A tryptophan, its broad indole ring presented from a helix, marked one end of the binding site on the target, a bacterial RNase III domain-containing protein. The rest of the site was largely helical and mixed aliphatic side chains with polar and charged ones. Variants of an 88-residue minibinder were ranked against this surface. All structures and changes in binding described here were predicted by a computational model, and none was observed experimentally.

Target sequence: MADLPDALDTLRQNAWVGDAVLELYVRSWVLEHHGKMDAEMKTRFTCNQFLNCVGNPTKVEADIGVIYQRDGLEAAFAWIREHLEPLFVKQEARRAPRRH

Starting binder sequence: SKSYKEQFIEQFREVIRGVKRKLNRASIMAGDPGDLVDVDADDADAADDDADAAAVAKAGMGPKGTKLFFKRLLRDFKKMLREVKAAN

Predicted complex (target, then binder):
């Protein structure tokens, strides 16, 4: 019989790992696409309000951590690029309408 | 021009310091306060500690397992930083 405290500890531990992976991806992404480090933009990409667009924030981070453990760092980055980045780009475009 | 690569390296170092802080927190939770690392040390030279892969699986997902996962993540980030610094 699975132990509920063990399952919760597993989730939290994977989320700690996923949080670090996400942080690296986002800082690199902000620098590349914004041209300089912008702490507010980094926070908007990593915060619970944004992550809720995909699912429970702790679960999202834990899933990234699991992908890292299973398939490595590049696979985790690919997942973020596929599932989080497009949503953030859309969110930012609405926030800063400077197309003209 | 050169400031973009330098900025990227600085952000990478900040992330590594963050991983070190998480590793230290995990070490305290695991009851290993003697294993704390110097967060501010410039130690991009990798000590290869991945020999604990089997120990990670055996330790499970408790505080000791989390500590080992952060050690692995730290090694991987240091490797990437070395590759970035070597790229021209």
């Amino acid at each position: 019989m699975a132990d509920l405290p063990d399952a919760l500890d597993t989730l939290r531990q994977n989320a700690w790992v996923g949080d670090a992976v996400l942080e690296l991806y986002v800082r690199s992404w902000v620098l590349e696409h914004h041209g300089k480090m912008d702490a507010e933009m980094k926070t908007r990409f990593t915060c619970n309000q944004f992550l809720n667009c995909v699912g429970n924030p702790t679960k999202v981070e834990a899933d990234i951590g699991v992908i890292y453990q299973r398939d490595g760092l590049e696979a985790a980055f690919a997942w973020i690029r596929e599932h989080l980045e497009p949503l953030f780009v859309k969110q930012e475009a609405r926030r800063a309408p400077r197309r003209h | 021009s050169k400031s973009y690569k330098e900025q990227f390296i600085e952000q990478f170092r900040e992330v590594i310091r963050g991983v070190k802080r998480k590793l230290n927190r995990a070490s305290i939770m695991a009851g290993d306060p003697g294993d704390l690392v110097d967060v501010d040390a410039d130690d991009a030279d990798a000590a290869d500690d991945d020999a604990d892969a089997a120990a990670v699986a055996k330790a499970g997902m408790g505080p000791k397992g989390t500590k080992l996962f952060f050690k692995r993540l730290l090694r991987d980030f240091k490797k990437m930083l070395r590759e970035v610094k070597a790229a021209n």

Helix 1 of the binder ran from target Leu31 and Glu32, past Arg27 and Leu24, to Asp19 and Trp16. Helix 3 covered target Gln13, Trp16, Val17 and Ala20 and also lay against target Tyr68 and Gln69. Each step was made on the best design so far, called the reference, and compared with it. The starting design was the first reference.

The first step, Arg25Val in helix 1, left predicted binding unchanged. The arginine had rested against target Trp16, whereas the shorter valine only grazed the ring, and binder Val15 lost its contact with target Arg27. These contacts apparently counted for little in this setting, and the starting design remained the reference.

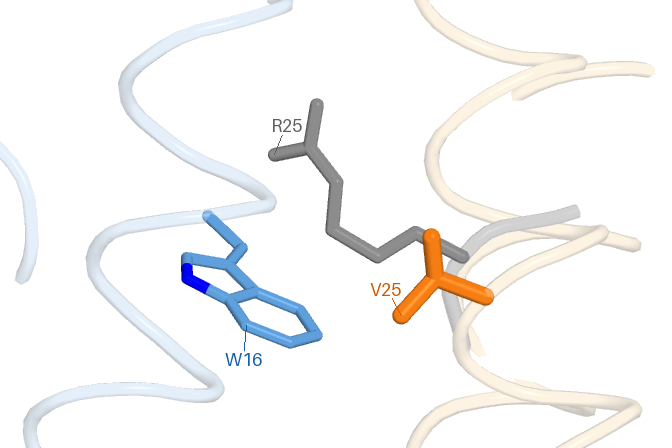
Arg25Val beside target Trp16, with the old side chain in gray, the new one in orange and the target in blue. Each close-up shows one of several predicted models, with close polar atoms joined by dashes; the description keeps to bonds found in a majority of the models.

With Phe8Leu, also in helix 1, computed binding went up. Leucine lay against target Ser28 and Leu31 just as phenylalanine had, while binder Val15 lost contact with target Arg27. The contacts did not explain the gain, although a smaller, more flexible hydrophobic side chain may have fitted more comfortably. This variant became the reference.

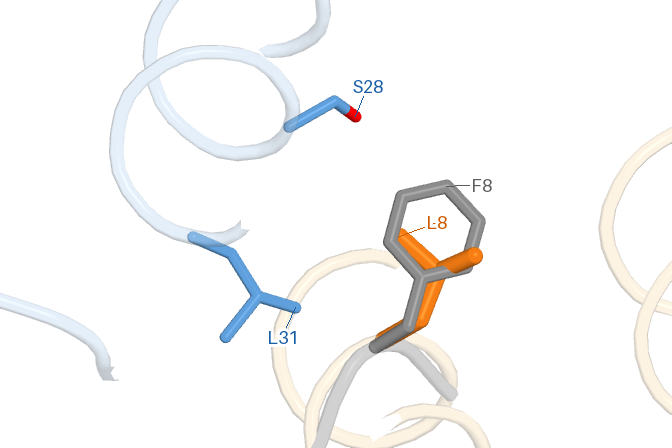
Phe8Leu with target Ser28 and Leu31.

Thr66Asn, in helix 3, reduced predicted binding. Threonine had hydrogen-bonded to target Gln13 while sitting against both Gln13 and Trp16. Asparagine still touched Gln13 but lost the hydrogen bond and the tryptophan contact. Threonine's pairing of a hydroxyl and a methyl group probably suited this partly polar, partly aromatic patch better than an amide, and it was retained.

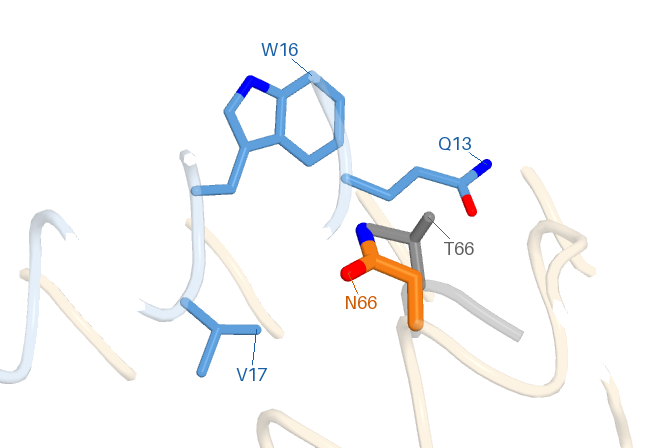
Thr66Asn among target Gln13, Trp16 and Val17.

The predicted effect of Gln11Asp, in helix 1, was strongly negative. In the reference, glutamine formed a hydrogen bond with target Arg27 and lay along Arg27 and Met37; the variant could not be placed on the target with confidence and was dropped. A carboxylate might seem a natural partner for arginine, but aspartate is shorter and less favorable in a helix, so it may have failed to reproduce the geometry.

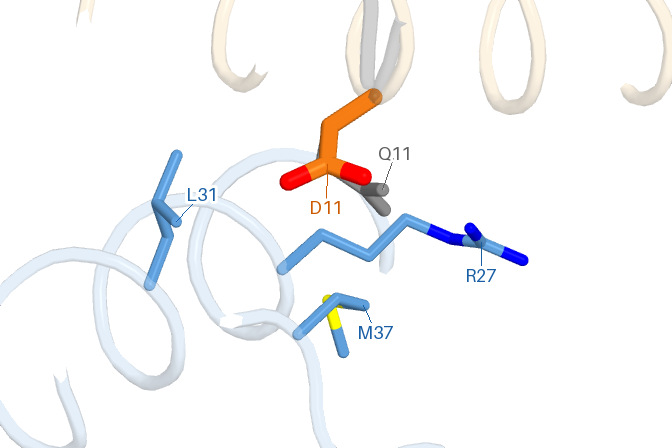
Gln11Asp, laid onto the reference pose, with target Arg27, Leu31 and Met37.

Gln11Gly, at the same position, sent computed binding sharply down. No reliable bound arrangement emerged, and Gln11 stayed. Glycine has no side chain with which to reach target Arg27 or Met37, and its flexibility could also have loosened the helix.

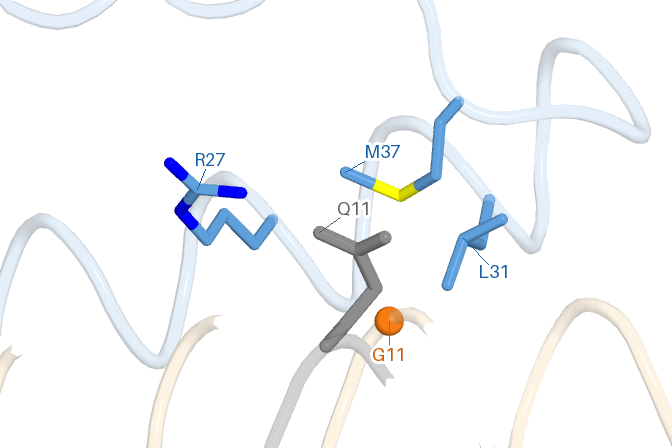
Gln11Gly with target Arg27, Leu31 and Met37.

The next step combined Gln7Thr and Val15Phe in helix 1, and predicted binding was greatly reduced. Gln7 had touched target Leu31, and Val15 had fitted against target Glu23 and Leu24, but the variant's position was too uncertain to assign contacts. A phenyl ring may have been too large for the valine's space, although the two changes were not separated. Neither was kept.

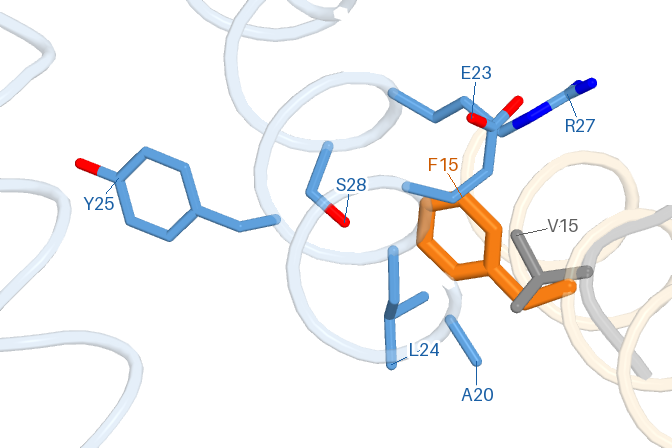
Val15Phe, laid onto the reference pose, near target Ala20, Glu23, Leu24 and Arg27.

Phe12Ile, in helix 1, improved predicted binding. Phenylalanine had leaned on target Leu24, which isoleucine only brushed, and binder Met80 moved its contact from target Leu73 to Leu24. Removing the ring may have let helix 3 settle closer to Leu24, so that a looser local contact gave a better overall fit. The new reference carried Leu8 and Ile12.

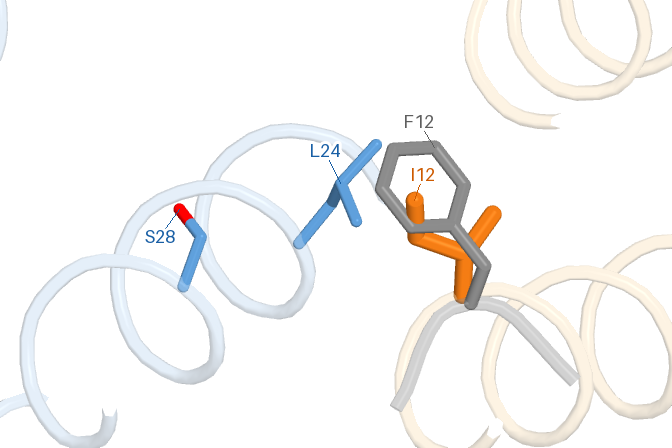
Phe12Ile with target Leu24 and Ser28.

When Tyr4Phe and Gln11Lys were made together in helix 1, computed binding went down steeply. Tyr4 had covered target Leu31 and Glu32, and Gln11 had bonded to target Arg27; the variant gave no dependable complex and was set aside. Lysine cannot accept a hydrogen bond from arginine and would bring a like charge near it. That could account for the loss, but a cost from removing the tyrosine hydroxyl was not excluded.

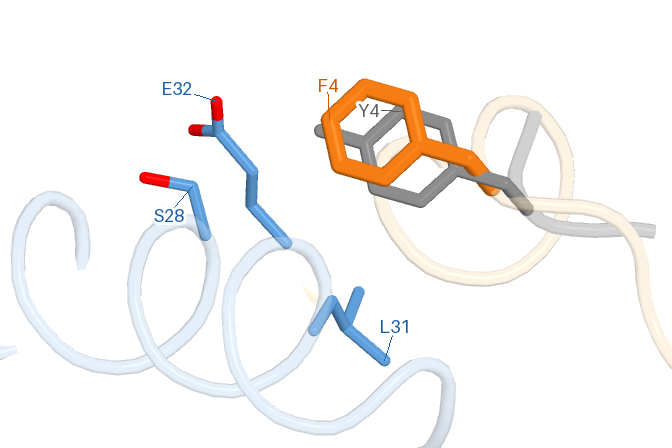
Tyr4Phe, laid onto the reference pose, with target Ser28, Leu31 and Glu32.

Gln11Ala had a large negative predicted effect. The binder again lacked a credible placement, and the reference stood. Because alanine is uncharged and favors helices, this result suggested that the common problem at position 11 was the loss of glutamine's own interactions with target Arg27 and Met37.

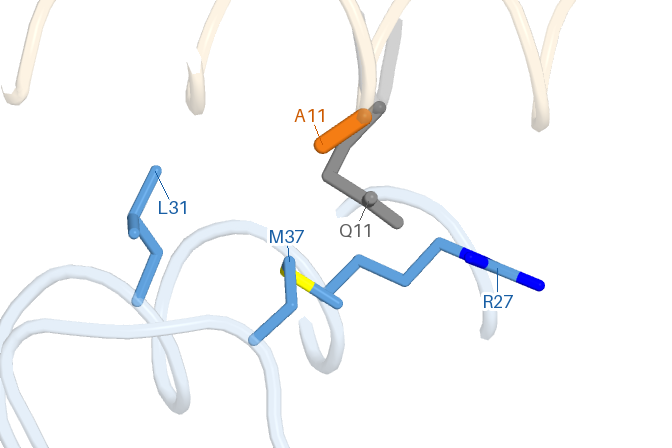
Gln11Ala with target Arg27, Leu31 and Met37.

After Asp76Pro, in helix 3, predicted binding was much reduced. Aspartate had hydrogen-bonded to target Tyr68, and the proline variant had no well-defined binding mode. Proline removes the carboxylate and also lacks the backbone amide hydrogen that a helix needs, so the damage may have extended along the helix. The change was discarded.

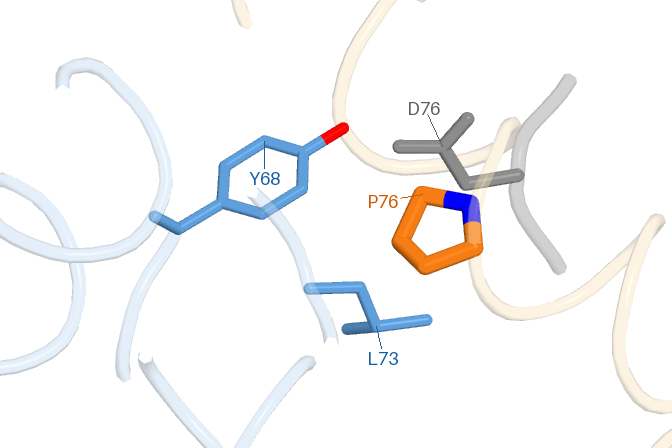
Asp76Pro, laid onto the reference pose, with target Tyr68 and Leu73.

Arg25Val in helix 1 was then paired with Phe69Thr in helix 3, and predicted binding was greatly improved. Arg25 had no stable target contact in this reference, whereas Val25 sat against target Trp16, as binder Lys22 now did too. Thr69 kept the phenylalanine's contacts with target Val17 and Gln69. Compact side chains may have allowed closer seating around the tryptophan. Arg25Val had been neutral alone, but in a different background, so neither change could be credited separately. Both entered the reference.

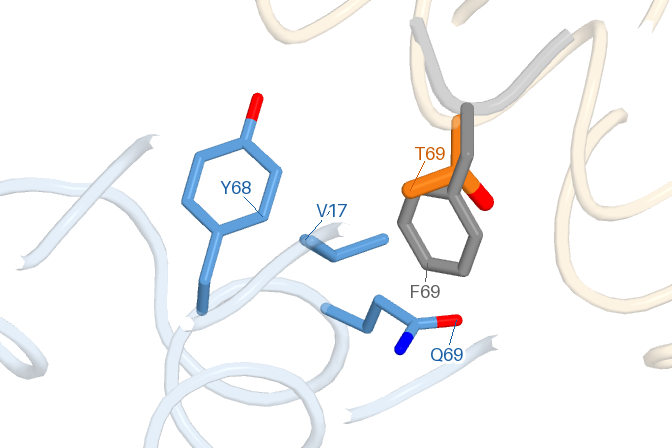
Phe69Thr with target Val17, Tyr68 and Gln69.

Leu8Ile with Val19Trp, both in helix 1, drove computed binding far down. Leu8 had rested on target Ser28 and Leu31, and Val19 had only just reached target Ala20. The variant could not be positioned reliably and was not carried forward. An indole may have overfilled the gap above Ala20, or the branching of isoleucine may have disturbed the fit at Leu31.

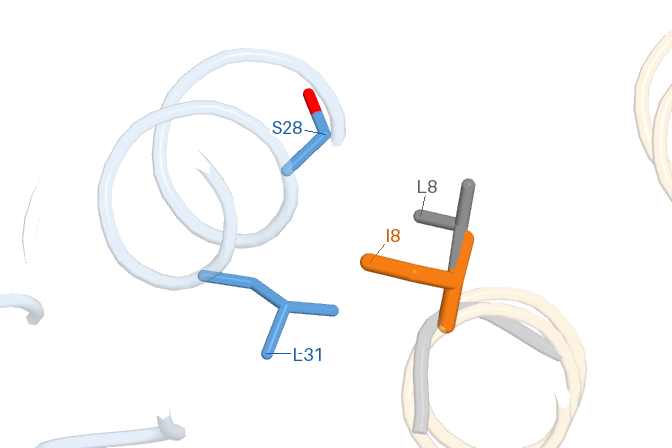
Leu8Ile, laid onto the reference pose, with target Ser28 and Leu31.

For Gln7Ser in helix 1 together with Leu73Gly in helix 3, the predicted effect was strongly negative. Binder Gln7 and Leu73 had lain against target Leu31 and Tyr68, respectively, and no trustworthy complex was obtained without them. Both changes removed side-chain surface, and glycine probably weakened helix 3 as well, but their shares were unresolved. The reference was kept.

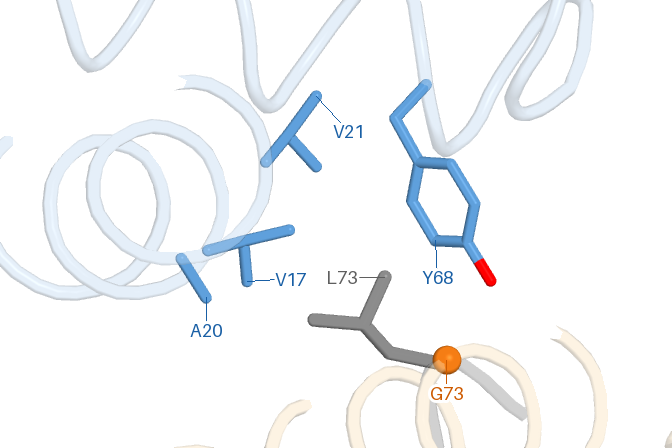
Binder Leu73Gly with target Val17, Ala20, Val21 and Tyr68.

The adjacent helix 3 changes Arg72Lys and Leu73Phe reduced predicted binding by a wide margin. Both original residues had lain against target Tyr68 and made backbone hydrogen bonds with it, and Arg72 had also bonded to the backbone of target Gln69. Lys72 made only a hydrogen bond to Tyr68, while Phe73 spread over target Val17, Ala20, Val21 and Tyr68.

Elsewhere, binder Gln7 gained a contact with target Lys36, but binder Thr66, Thr69 and Met80 parted from target Trp16, Val17 and Phe77, respectively. One reading was that the ring gained its contacts by displacing the rest of helix 3, though the lysine may also have contributed. The pair was rejected.

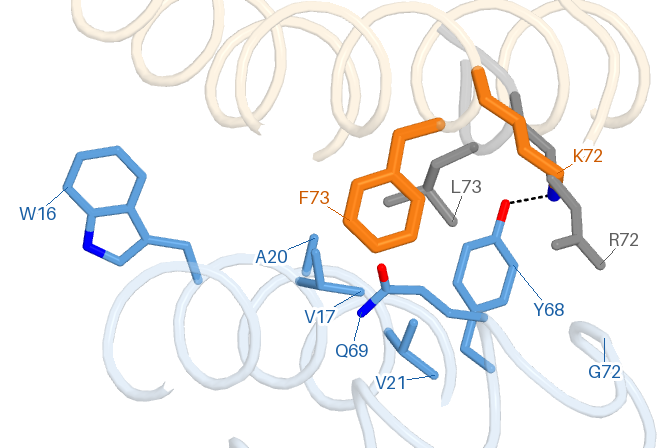
Binder Leu73Phe and Arg72Lys near target Val17, Ala20, Val21, Tyr68 and Gln69.

Predicted binding was unchanged by Gln7Leu and Lys22Arg in helix 1. Leu7 preserved the contact with target Leu31. Arg22 kept the salt bridge to target Asp19 and the contact with Trp16, and also reached Ala20. Other contacts appeared, including binder Ala26 with target Trp16, while binder Phe77 lost target Ala20. Each replacement seemed to do its predecessor's job, and neither was adopted.

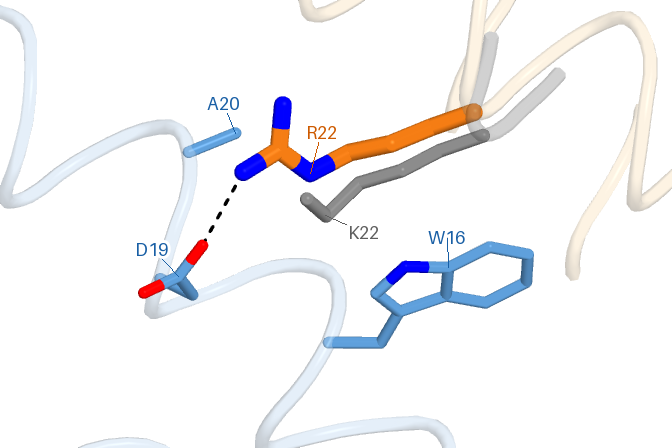
Lys22Arg with target Trp16, Asp19 and Ala20.

With Val15Trp, in helix 1, computed binding went down heavily. Valine had nestled against target Glu23 and Leu24; tryptophan met Asp19, Ala20 and Glu23, and the binder shifted on the target. Binder Tyr4 and Gln7 left target Leu31, and Leu8 left target Ser28. New contacts, such as Tyr4 with target Met37, evidently did not compensate. The result suggested little room at position 15, consistent with the earlier variant containing Val15Phe, and valine stayed.

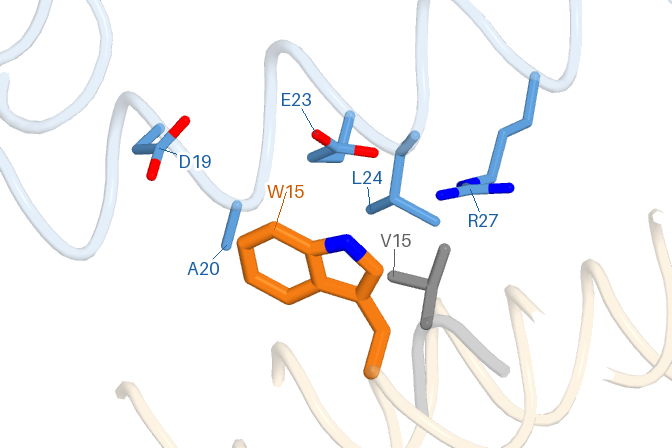
Val15Trp among target Asp19, Ala20, Glu23, Leu24 and Arg27.

Met61Tyr, in the loop before helix 3, and Phe70Trp, within that helix, together had a neutral predicted effect. Position 61 exchanged target Gln69 for Thr10, and Trp70 added target Ala20 to the phenylalanine's contacts with Trp16 and Val17. Some packing was gained elsewhere, but binder Lys22 lost its salt bridge to target Asp19, and Val25 and Thr66 lost target Trp16. Gains and losses may have cancelled, and the reference was not replaced.

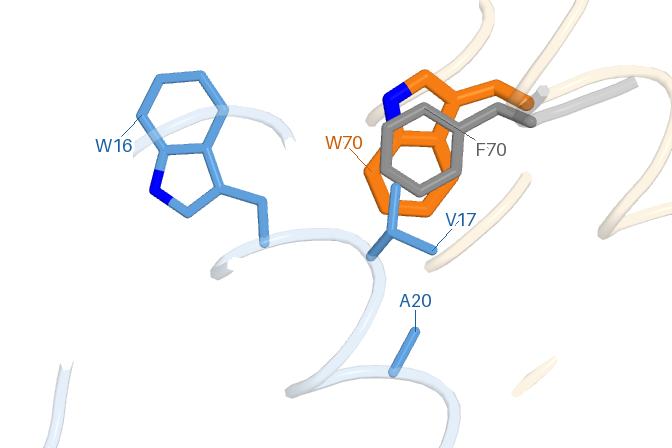
Phe70Trp with target Trp16, Val17 and Ala20.

Met61Ala left computed binding about level. Methionine had touched target Gln69, whereas alanine made no lasting contact, and binder Thr66 lost target Trp16. The loop side chain therefore appeared to contribute little, and the change was not taken up.

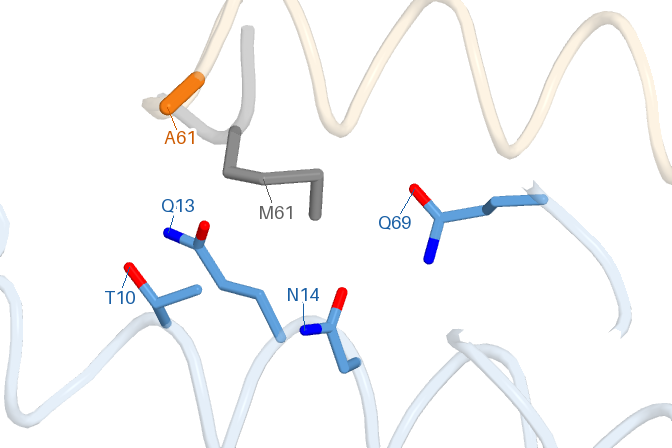
Met61Ala with target Thr10, Gln13, Asn14 and Gln69.

Following Arg72Leu, in helix 3, predicted binding was essentially unchanged. Leucine kept the packing and backbone hydrogen bond with target Tyr68 but lost the bond to the Gln69 backbone. Among other adjustments, binder Thr69 gained a contact with Tyr68 and a hydrogen bond to Gln69, which may have compensated. Covering the tyrosine seemed to matter more than carrying a positive charge. Arg72 remained in the reference.

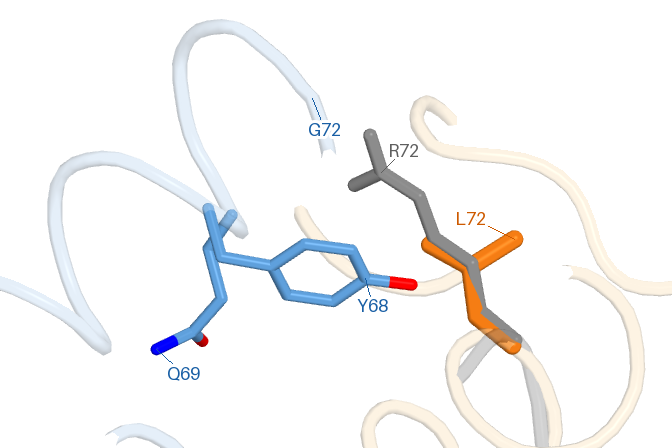
Arg72Leu with target Tyr68, Gln69 and Gly72.

The best design of the series carried Phe8Leu, Phe12Ile, Arg25Val and Phe69Thr. Its predicted binding was greatly improved over the start, and its interface was modelled with confidence.

Final binder sequence: SKSYKEQLIEQIREVIRGVKRKLNVASIMAGDPGDLVDVDADDADAADDDADAAAVAKAGMGPKGTKLTFKRLLRDFKKMLREVKAAN

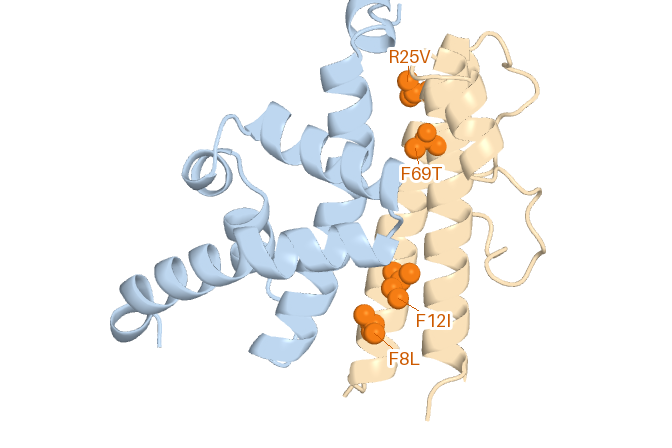
The whole final complex, with the target in pale blue, the binder in pale orange and the side chains that differ from the start as orange spheres.

Taken together, the predictions favored two intact helices with closely fitted side chains and a few well-placed polar groups. On helix 1, the clearest requirement was Gln11 against target Arg27 and Met37, since every variant that replaced it fared far worse. Leucine at position 8 and isoleucine at 12 were preferred to phenylalanine, and position 15 called for a small side chain such as valine against target Glu23 and Leu24. In the best design, Tyr4 and Gln7 covered target Leu31, Val25 met target Trp16, and a positive residue at 22 paired with target Asp19.

On helix 3, the predictions favored Thr66 at target Gln13 and, in combination with Val25, a compact Thr69. Binder Phe70, Phe77 and Met80 supplied hydrophobic cover from target Trp16 to Leu24, while binder Arg72, Leu73 and Asp76 surrounded target Tyr68. Leucine was tolerated at 72, and loop position 61 was permissive. The changes to avoid were replacing Gln11 or Thr66, putting a large aromatic at 15 and introducing proline into helix 3. On the weaker evidence of paired changes, the same caution applied to tryptophan at binder position 19 and to glycine or phenylalanine at binder position 73.